How can an antibody grip a helix whose surface mixes small side chains and hydrophobic patches with charged lysine and aspartate? Covering the nonpolar parts releases water, but any charge buried along with them needs a polar partner. This is the problem posed by the target, a DUF4251 domain-containing protein from Bacteroidota.

Target sequence: MKKLFFLCLLTASIFNCRAQIVHSAEHIILPLPKGAQKLTAQQVNTLTSLTNSQAISKFKLAPPYNFRFDNIVINIYNIGRNEASNNLTRKKASRDEGFSFLKRRGNNSYHSVIKDIYNKRALIVNYTYGGHVYCFVDIQNSDKTFTLPLKLSYPEADSVKAAGLLDDILNNAQFTQ

Starting antibody Fv: VH: QVQLQQSRAELARPGASVKMSCKASGYNFTSGVIQWVKQRPGQALEWIGYIYILLDITKNNQKFKDKATLTADKSSSTAYMQLSSLTSDDSAVYYCARRYYYDEYWGQGTTLTVSS VL: DIVLTQSPAILSVTPGDSVSLSCRASQSVGNALHWYQQRSHESPRLLITYATKKESGIPSRFSGNGSGTDFTLNINSVETEDFGMYFCQQLSQFPLTFGGGTKLEIK

Backbone model:
Amino acid sequence: MKKLFFLCLLTASIFNCRAQIVHSAEHIILPLPKGAQKLTAQQVNTLTSLTNSQAISKFKLAPPYNFRFDNIVINIYNIGRNEASNNLTRKKASRDEGFSFLKRRGNNSYHSVIKDIYNKRALIVNYTYGGHVYCFVDIQNSDKTFTLPLKLSYPEADSVKAAGLLDDILNNAQFTQ
Amino acid sequence: QVQLQQSRAELARPGASVKMSCKASGYNFTSGVIQWVKQRPGQALEWIGYIYILLDITKNNQKFKDKATLTADKSSSTAYMQLSSLTSDDSAVYYCARRYYYDEYWGQGTTLTVSS
Amino acid sequence: DIVLTQSPAILSVTPGDSVSLSCRASQSVGNALHWYQQRSHESPRLLITYATKKESGIPSRFSGNGSGTDFTLNINSVETEDFGMYFCQQLSQFPLTFGGGTKLEIK
């Protein structure tokens, strides 16, 4: 177990050598940018409360891997392996319906898209609430057998920086096996 | 090296439309945003908006909502701004700029002259 | 919209002088403020991001400070290449407004 963790770090020359690995060695390597910091559970709870997270996000299980890059919070969840996790079209439809209340309340910021990025696919959902942007990303391998859910949340002021971060995450994520 | 080459100067009549280009090279065009800025002679910079190329998401200054339309063509690595219903107030230099994290690269500007 | 007020509008100095340029925001922008230089007939050049972070290749004589509503760009020992316009821009909320500018000119 620790030997596999050390081997994953050898490929992360862009990251600090200290444990910026956030995936299981079996399925995905997700390099984070230099300067990303791991968060404690208390820090995650505090940031979630301050960002006035949507009720939907508050009812989900706490994400197992949590990082910060400047003012950008990165929440990474366990990889999904079943048909429900891997059906991005159905997930998109479900999220479009689940966030439809935003438009009814005069909030027209909701956006969702499925994009191909090299040999990967991603469902990307964005909306703005309470001065913060919430970006939900499901990154999927070409075989559509594994899907990694993650979330970025950040003040609108960090939108340009967050675009670069998302681009790097999408381009550098690598599925193993 | 990053370069943004903007289209040549435009002369237009009031009421017409013009579409300016901003051709990018030296980087992955889908990485980051392209912003557009207006500057009238001797005056301050005015933010028009930006386009996040990867997702085709725009953020527009409400002042330019019915004036400026931002688009991009990924296959040619070119961002566009169309200005409609031109008036003399639209006479200005228009800049595009790429933003990526802390990096920023500017085009040389396109001069628009609107005269009757 | 957040209004950025730059002062003075014009600053006349002799090379070697040290100067401070002010940018005041109509409401707090935290540290989300950038500084630009624009020489005559040139595109704007980014000097400082997030109030204090100097961009690569910017001379050590440039520095920024401030947070919230009051920001300063400092130029220690002005050189002849420094003359031109200086703008601030806030990134706290859309639209991402610019200040009116300060013209730094030779006395």
């Amino acid at each position: 177990m620790k030997k596999l963790f050390f081997l994953c770090l050898l490929t992360a020359s862009i990251f600090n050598c200290r444990a910026q690995i956030v995936h299981s060695a079996e399925h995905i390597i997700l390099p984070l940018p230099k300067g990303a910091q791991k968060l404690t559970a208390q820090q995650v709870n505090t940031l979630t409360s301050l960002t006035n997270s949507q009720a939907i996000s508050k009812f989900k299980l706490a994400p197992p891997y949590n990082f910060r890059f400047d003012n950008i919070v990165i929440n990474i969840y366990n990889i999904g392996r079943n048909e429900a996790s891997n059906n991005l079209t159905r997930k998109k439809a479900s999220r479009d319906e689940g966030f439809s209340f935003l438009k009814r309340r005069g909030n027209n910021s909701y956006h969702s898209v499925i994009k191909d990025i090299y040999n990967k696919r991603a469902l990307i959902v964005n909306y703005t609430y309470g001065g913060h942007v919430y970006c939900f990303v499901d990154i999927q391998n070409s075989d559509k057998t594994f899907t990694l859910p993650l979330k970025l949340s950040y003040p609108e002021a960090d939108s340009v920086k967050a675009a670069g971060l998302l681009d790097d995450i999408l381009n550098n994520a690598q599925f193993t096996q | 090296q990053v370069q943004l080459q903007q289209s040549r100067a435009e002369l237009a009549r009031p009421g017409a439309s013009v579409k300016m280009s901003c051709k990018a090279s030296g980087y992955n065009f889908t990485s980051g945003v392209i912003q557009w800025v207006k500057q009238r002679p001797g005056q301050a910079l005015e933010w028009i908006g930006y386009i996040y190329i990867l997702l085709d998401i725009t953020k527009n200054n409400q002042k330019f909502k019915d004036k400026a339309t931002l688009t991009a063509d990924k296959s040619s690595s070119t961002a566009y701004m169309q200005l409609s219903s031109l008036t003399s107030d639209d006479s200005a230099v228009y800049y595009c700029a790429r933003r990526y994290y802390y990096d920023e690269y500017w085009g040389q500007g396109t001069t628009l002259t609107v005269s009757s | 919209d957040i209004v950025l007020t730059q002062s003075p509008a014009i600053l006349s100095v002799t090379p070697g002088d040290s100067v401070s340029l002010s940018c005041r925001a109509s409401q707090s922008v935290g540290n989300a403020l950038h500084w630009y230089q624009q020489r005559s007939h040139e595109s704007p050049r980014l000097l400082i991001t997030y109030a204090t972070k100097k961009e690569s290749g910017i001379p050590s004589r440039f520095s920024g400070n401030g947070s919230g509503t009051d920001f300063t760009l400092n130029i220690n020992s002005v050189e002849t290449e420094d003359f031109g316009m200086y703008f601030c821009q806030q990134l706290s909320q859309f639209p991402l407004t610019f200040g009116g500018g300060t013209k730094l000119e030779i006395k």

All structures here are modelled, so read every effect on binding as a prediction rather than a measurement. H: and L: mark the antibody's heavy and light chains, each numbered sequentially; unprefixed residues belong to the target. Each step is compared with the working design, the best so far.

## Step 1

H:Tyr101 in CDR-H3 lies against Phe69, Lys161, Gly164, Leu165 and Asp168, hydrogen-bonding to Asp168 and the helix backbone. L:Leu91 grazes Glu156 and Ala157. What follows from H: tyrosine 101 to glycine with L: leucine 91 to glutamine?

Prediction: The pair is expected to hurt badly, leaving no reliable pose. Losing the well-connected ring is the likely cause, though the substitutions are not separated.

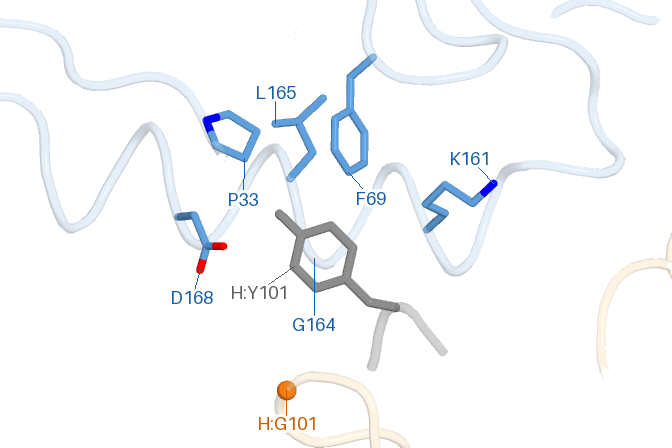
H: tyrosine 101 to glycine, overlaid on the earlier pose near Phe69 and Asp168, with the old side chain gray, the new orange and target residues blue. Only one of the repeated predictions is pictured each time, with dashes for its possible hydrogen bonds; some don't hold up in repeat predictions, and the text doesn't count them.

## Step 2

H:Leu55 in CDR-H2 rests on Ile124, and H:Tyr101 on the helix. How does H: leucine 55 to glutamine fare alongside H: tyrosine 101 to lysine?

Prediction: The modelled interaction gets much weaker, and the pose is uncertain. Lysine could in principle pair with Asp168, but both substitutions put polar groups against hydrophobic surface, which may cost more.

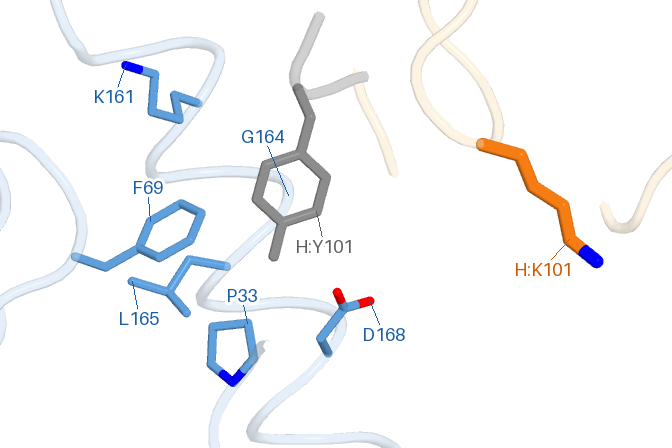
H: tyrosine 101 to lysine, overlaid on the earlier pose near Lys161 and Asp168.

## Step 3

H:Tyr101 covers Phe69 and Leu165. What does H: tyrosine 101 to methionine do alone?

Prediction: It is predicted to destabilize the complex severely, with no dependable binding mode. Methionine is hydrophobic, but probably misses the flat ring and hydrogen-bonding hydroxyl.

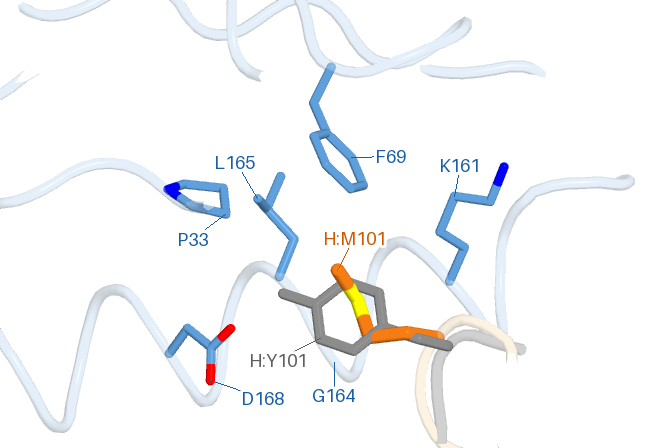
H: tyrosine 101 to methionine, with Phe69, Leu165 and Asp168.

## Step 4

H:Lys59 lightly touches Thr128, while L:Ser92 brushes Glu156 and Ala157. What about H: lysine 59 to histidine with L: serine 92 to tyrosine?

Prediction: The predicted effect is strongly negative, and no credible pose emerges. Such faint starting contacts do not explain it, although tyrosine might crowd the rim.

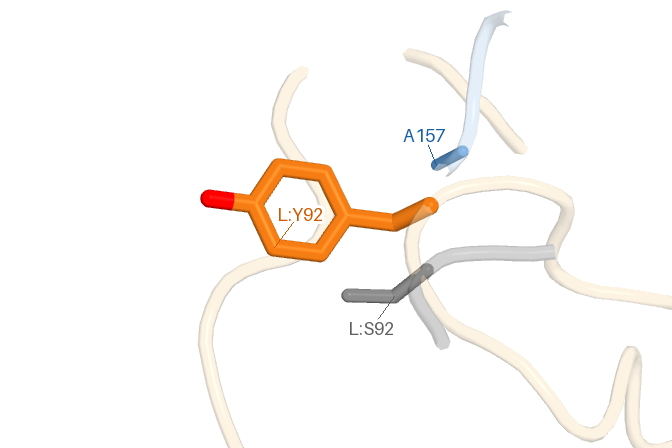
L: serine 92 to tyrosine, beside Ala157.

## Step 5

H:Tyr101 lies over Gly164 and reaches Asp168. How does a branched side chain perform, in H: tyrosine 101 to isoleucine?

Prediction: This is expected to reduce affinity sharply, leaving the pose unresolved. As with methionine, hydrophobicity alone seems unable to replace tyrosine's shape and hydrogen bonding.

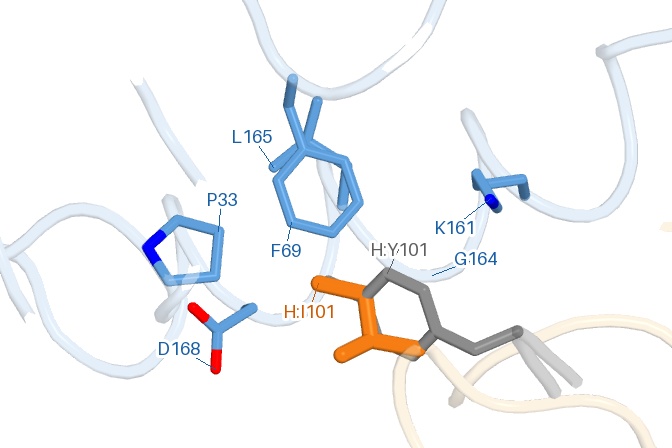
H: tyrosine 101 to isoleucine, with Phe69, Gly164 and Asp168.

## Step 6

H:Tyr52 contacts and hydrogen-bonds to Ala163 and Asp167. H:Leu54 skims Lys115, Asp167 and Leu170. What comes of H: tyrosine 52 to phenylalanine with H: leucine 54 to methionine?

Prediction: The modelled interaction becomes far weaker, without a trustworthy pose. A wholly nonpolar ring beside Asp167 may be unfavorable, but methionine could also be responsible.

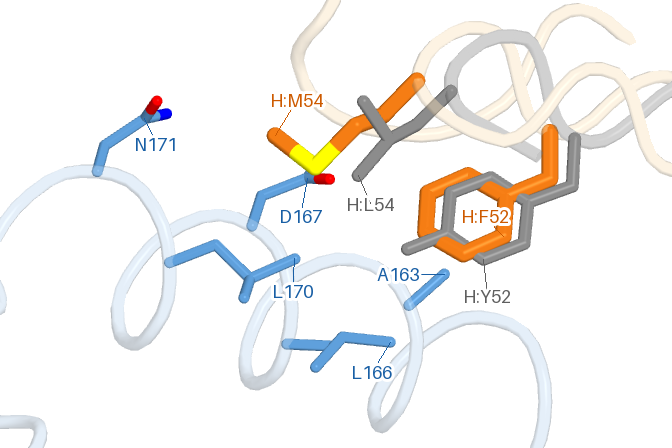
H: tyrosine 52 to phenylalanine and H: leucine 54 to methionine, near Ala163, Asp167 and Leu170.

## Step 7

H:Arg99 in CDR-H3 makes only glancing contact with Val160. What does H: arginine 99 to leucine do?

Prediction: It is predicted to stabilize the complex and joins the working design. Leucine sits against Val160, plausibly a better match than a charged group. H:Leu54 gains a backbone hydrogen bond to Lys115, while H:Tyr50 leaves Val160 and H:Tyr102 loses its hydrogen bonds to Asp70 and Lys161.

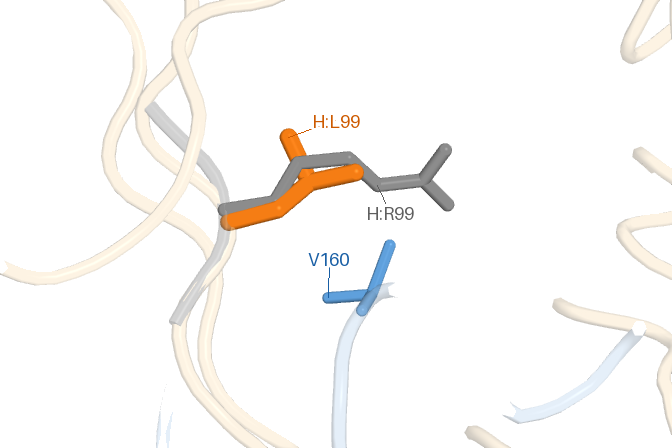
H: arginine 99 to leucine, beside Val160.

## Step 8

L:Tyr50 in CDR-L2 leans on Lys161, and L:Ser92 brushes Glu156 and Ala157. What results from L: tyrosine 50 to valine with L: serine 92 to threonine?

Prediction: These substitutions are expected to hurt. Valine makes no lasting contact, and threonine only grazes Ala157. Uncovering the hydrocarbon stretch of Lys161 may outweigh gains elsewhere, including a hydrogen bond from H:Asn28 to Tyr118.

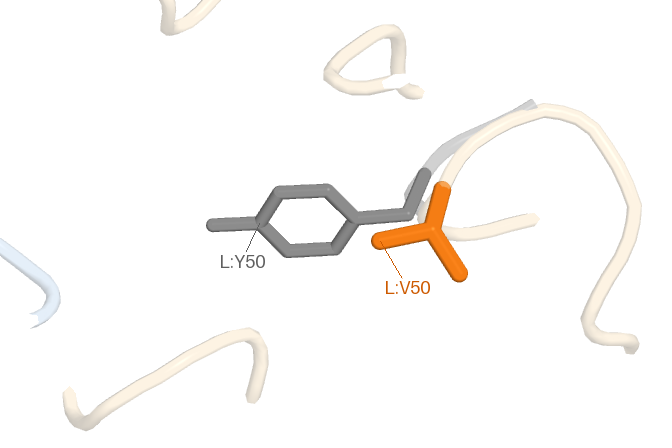
L: tyrosine 50 to valine, with the old binder overlaid on the new pose and no target residue close enough to draw.

## Step 9

H:Leu54 hydrogen-bonds to Lys115 through its backbone. How does H: leucine 54 to tryptophan fare?

Prediction: The predicted effect is negative. Tryptophan keeps that bond and adds packing against Lys115, Ile117 and Leu170, so contacts do not account for the decline. Its bulk may strain the loop.

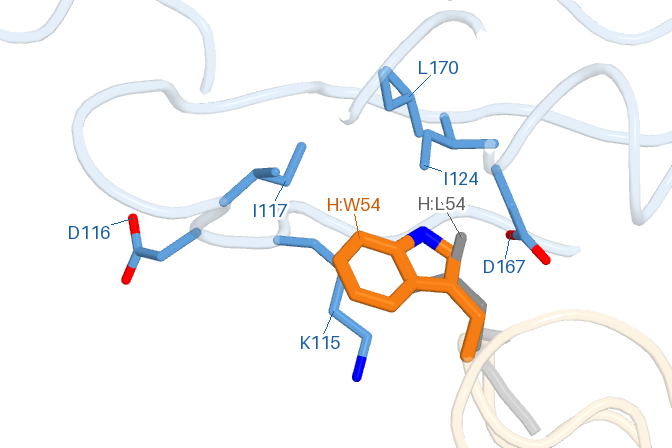
H: leucine 54 to tryptophan, among Lys115, Ile117 and Leu170.

## Step 10

H:Tyr101 rests on the helix, and L:Phe94 in CDR-L3 on Glu156. What happens when H: tyrosine 101 to glycine accompanies L: phenylalanine 94 to isoleucine?

Prediction: Modelled binding weakens drastically, and the pose becomes unreliable. Glycine now gives this result with two different partners, suggesting the missing tyrosine is the main cause.

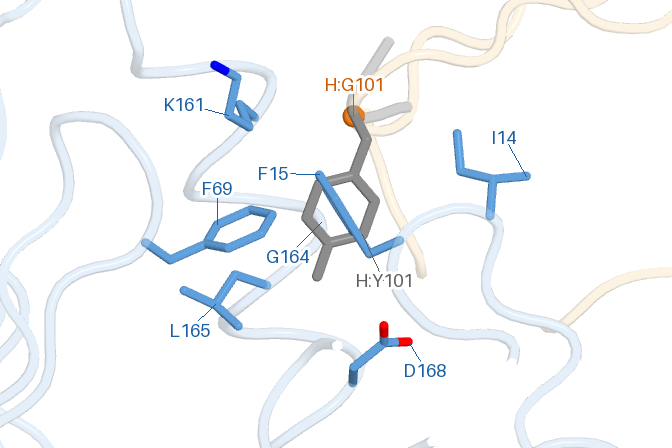
H: tyrosine 101 to glycine, with Phe69, Leu165 and Asp168.

## Step 11

L:Phe94 contacts Glu156, whereas L:Leu96 has no consistent target contact. What follows from L: phenylalanine 94 to asparagine with L: leucine 96 to tryptophan?

Prediction: Together they are expected to enhance affinity, and both enter the working design. Asparagine lets go of Glu156, while tryptophan reaches Val160, perhaps trading a ring beside a charge for a better hydrophobic match. H:Asp56 gains a salt bridge to Lys115, and H:Leu54 and H:Leu55 lose backbone hydrogen bonds.

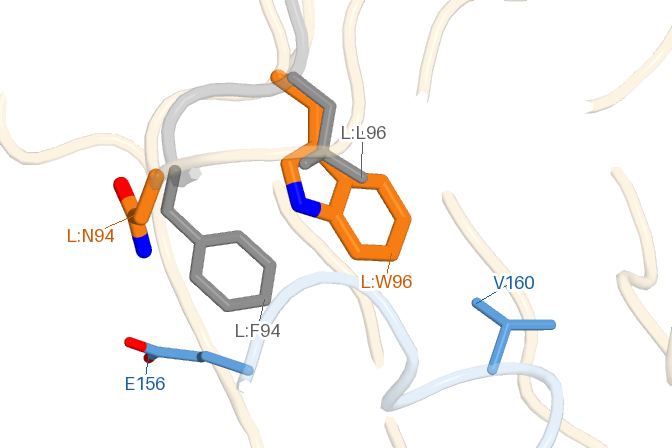
L: phenylalanine 94 to asparagine and L: leucine 96 to tryptophan, with Glu156 and Val160.

## Step 12

H:Ile53 in CDR-H2 makes no sustained contact with the target. What is the effect of H: isoleucine 53 to valine?

Prediction: The modelled interaction is essentially unchanged, and isoleucine stays. Valine also misses the target. The H:Asp56 salt bridge disappears, suggesting it contributes little.

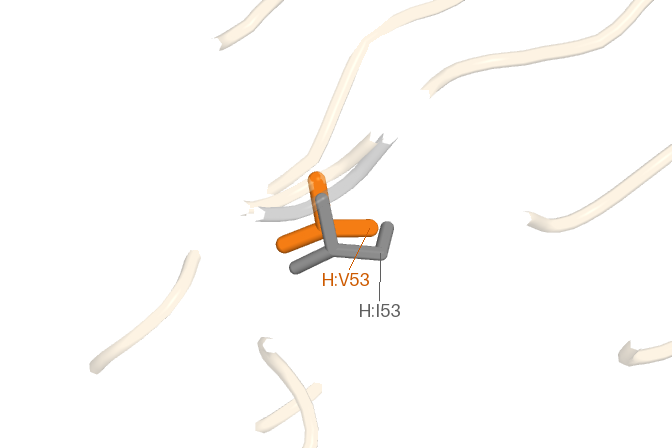
H: isoleucine 53 to valine, with no target residue near enough to draw.

## Step 13

L:Ser92 now just brushes Ala157. What does L: serine 92 to glycine do?

Prediction: The predicted effect is neutral, so serine remains. Glycine keeps the same faint contact, implying that the hydroxyl adds little.

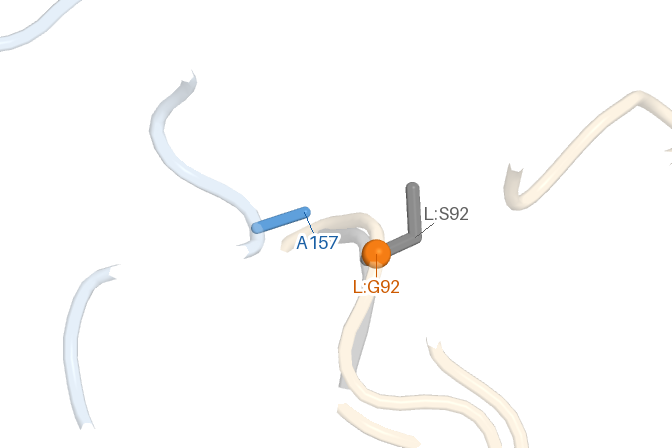
L: serine 92 to glycine, beside Ala157.

## Step 14

H:Leu54 lies against Asp167, and H:Tyr101 against Phe69, Gly164, Leu165 and Asp168. What about H: leucine 54 to phenylalanine with H: tyrosine 101 to histidine?

Prediction: The pair is predicted to destabilize the complex. Phenylalanine contacts Lys115, Ile124 and Leu170. Histidine retains hydrogen bonds to Gly164 and Asp168 but loses Phe69 and Leu165. A smaller polar ring may do only part of tyrosine's job, though bulk at H:54 could also contribute.

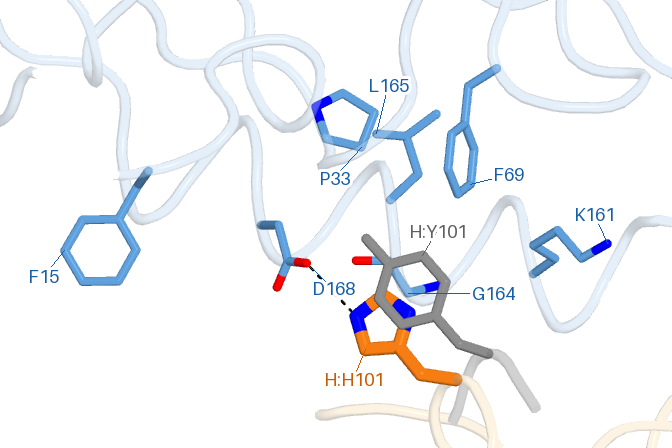
H: tyrosine 101 to histidine, with Phe69, Gly164, Leu165 and Asp168.

## Step 15

L:Trp96 presses on Val160. How does L: tryptophan 96 to phenylalanine fare?

Prediction: It is expected to reduce affinity. Phenylalanine has no stable target contact, and the H:Asp56 salt bridge is lost. Reaching Val160 from here apparently takes the larger ring.

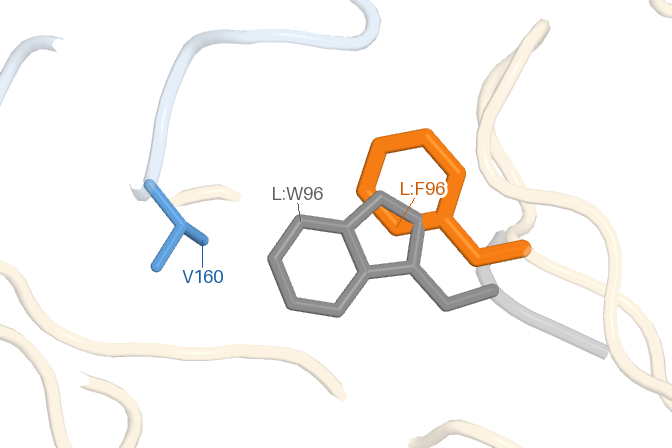
L: tryptophan 96 to phenylalanine, with Val160.

## Step 16

H:Tyr52 contacts and hydrogen-bonds to Ala163 and Asp167, while H:Tyr102 rests on Lys161. What results from H: tyrosine 52 to aspartate with H: tyrosine 102 to tryptophan?

Prediction: The modelled interaction gets stronger, and both substitutions are kept. Tryptophan spans Phe69, Asp70 and Lys161. H:Thr30 and H:Ser31 gain hydrogen bonds to Asn171 and Asp168, and H:Leu54 reaches Leu170. These gains may offset the lost H:Asp56 salt bridge and the like charges of H:Asp52 and Asp167. Neither substitution can be credited alone, but H:Tyr52 is evidently replaceable in this setting.

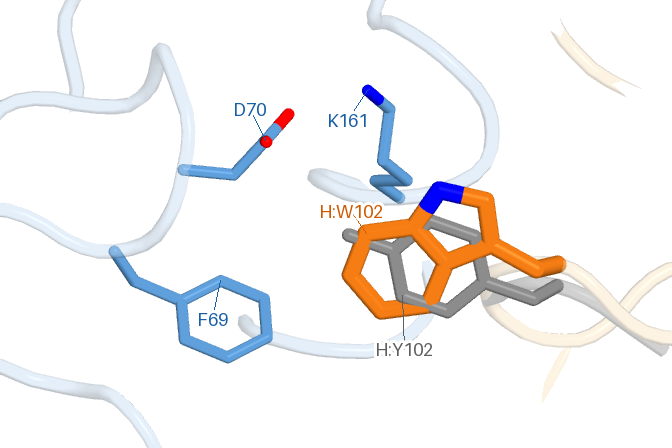
H: tyrosine 102 to tryptophan, with Phe69, Asp70 and Lys161.

## The resulting design

Step 16 gives the best design overall, with a confidently modelled interface and a predicted interaction far better than the start. It carries H:Asp52, H:Leu99, H:Trp102, L:Asn94 and L:Trp96.

Final sequence: VH: QVQLQQSRAELARPGASVKMSCKASGYNFTSGVIQWVKQRPGQALEWIGYIDILLDITKNNQKFKDKATLTADKSSSTAYMQLSSLTSDDSAVYYCARLYYWDEYWGQGTTLTVSS VL: DIVLTQSPAILSVTPGDSVSLSCRASQSVGNALHWYQQRSHESPRLLITYATKKESGIPSRFSGNGSGTDFTLNINSVETEDFGMYFCQQLSQNPWTFGGGTKLEIK

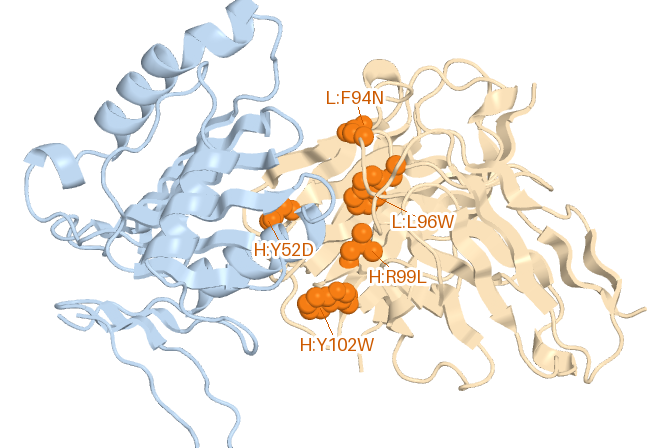
The final complex, with the target pale blue, the binder pale orange and side chains that differ from the start as orange spheres.

## What this target wants

The predictions favor an aromatic CDR-H3 against the helix. Tyrosine at H:101 combines packing on Phe69, Gly164 and Leu165 with hydrogen bonding to Asp168, flanked by H:Tyr100 and H:Trp102. Val160 is best served by hydrophobic partners, leucine at H:99 and tryptophan at L:96, while L:Tyr50 covers Lys161.

Around this core, the favored design places the aliphatic H:Leu54, H:Leu55 and H:Ile57 against Leu170, Ile124 and His111, and uses CDR-H1 to hydrogen-bond to Asp167, Asp168 and Asn171. Trimming H:53 or L:92 makes little predicted difference.

The predictions argue against replacing H:Tyr101, shrinking L:Trp96 or putting a large ring at H:54, and more tentatively against shortening L:Tyr50. They also give no clear reason to seek aspartate at H:52, whose charge sits near Asp167 and whose separate effect is unknown.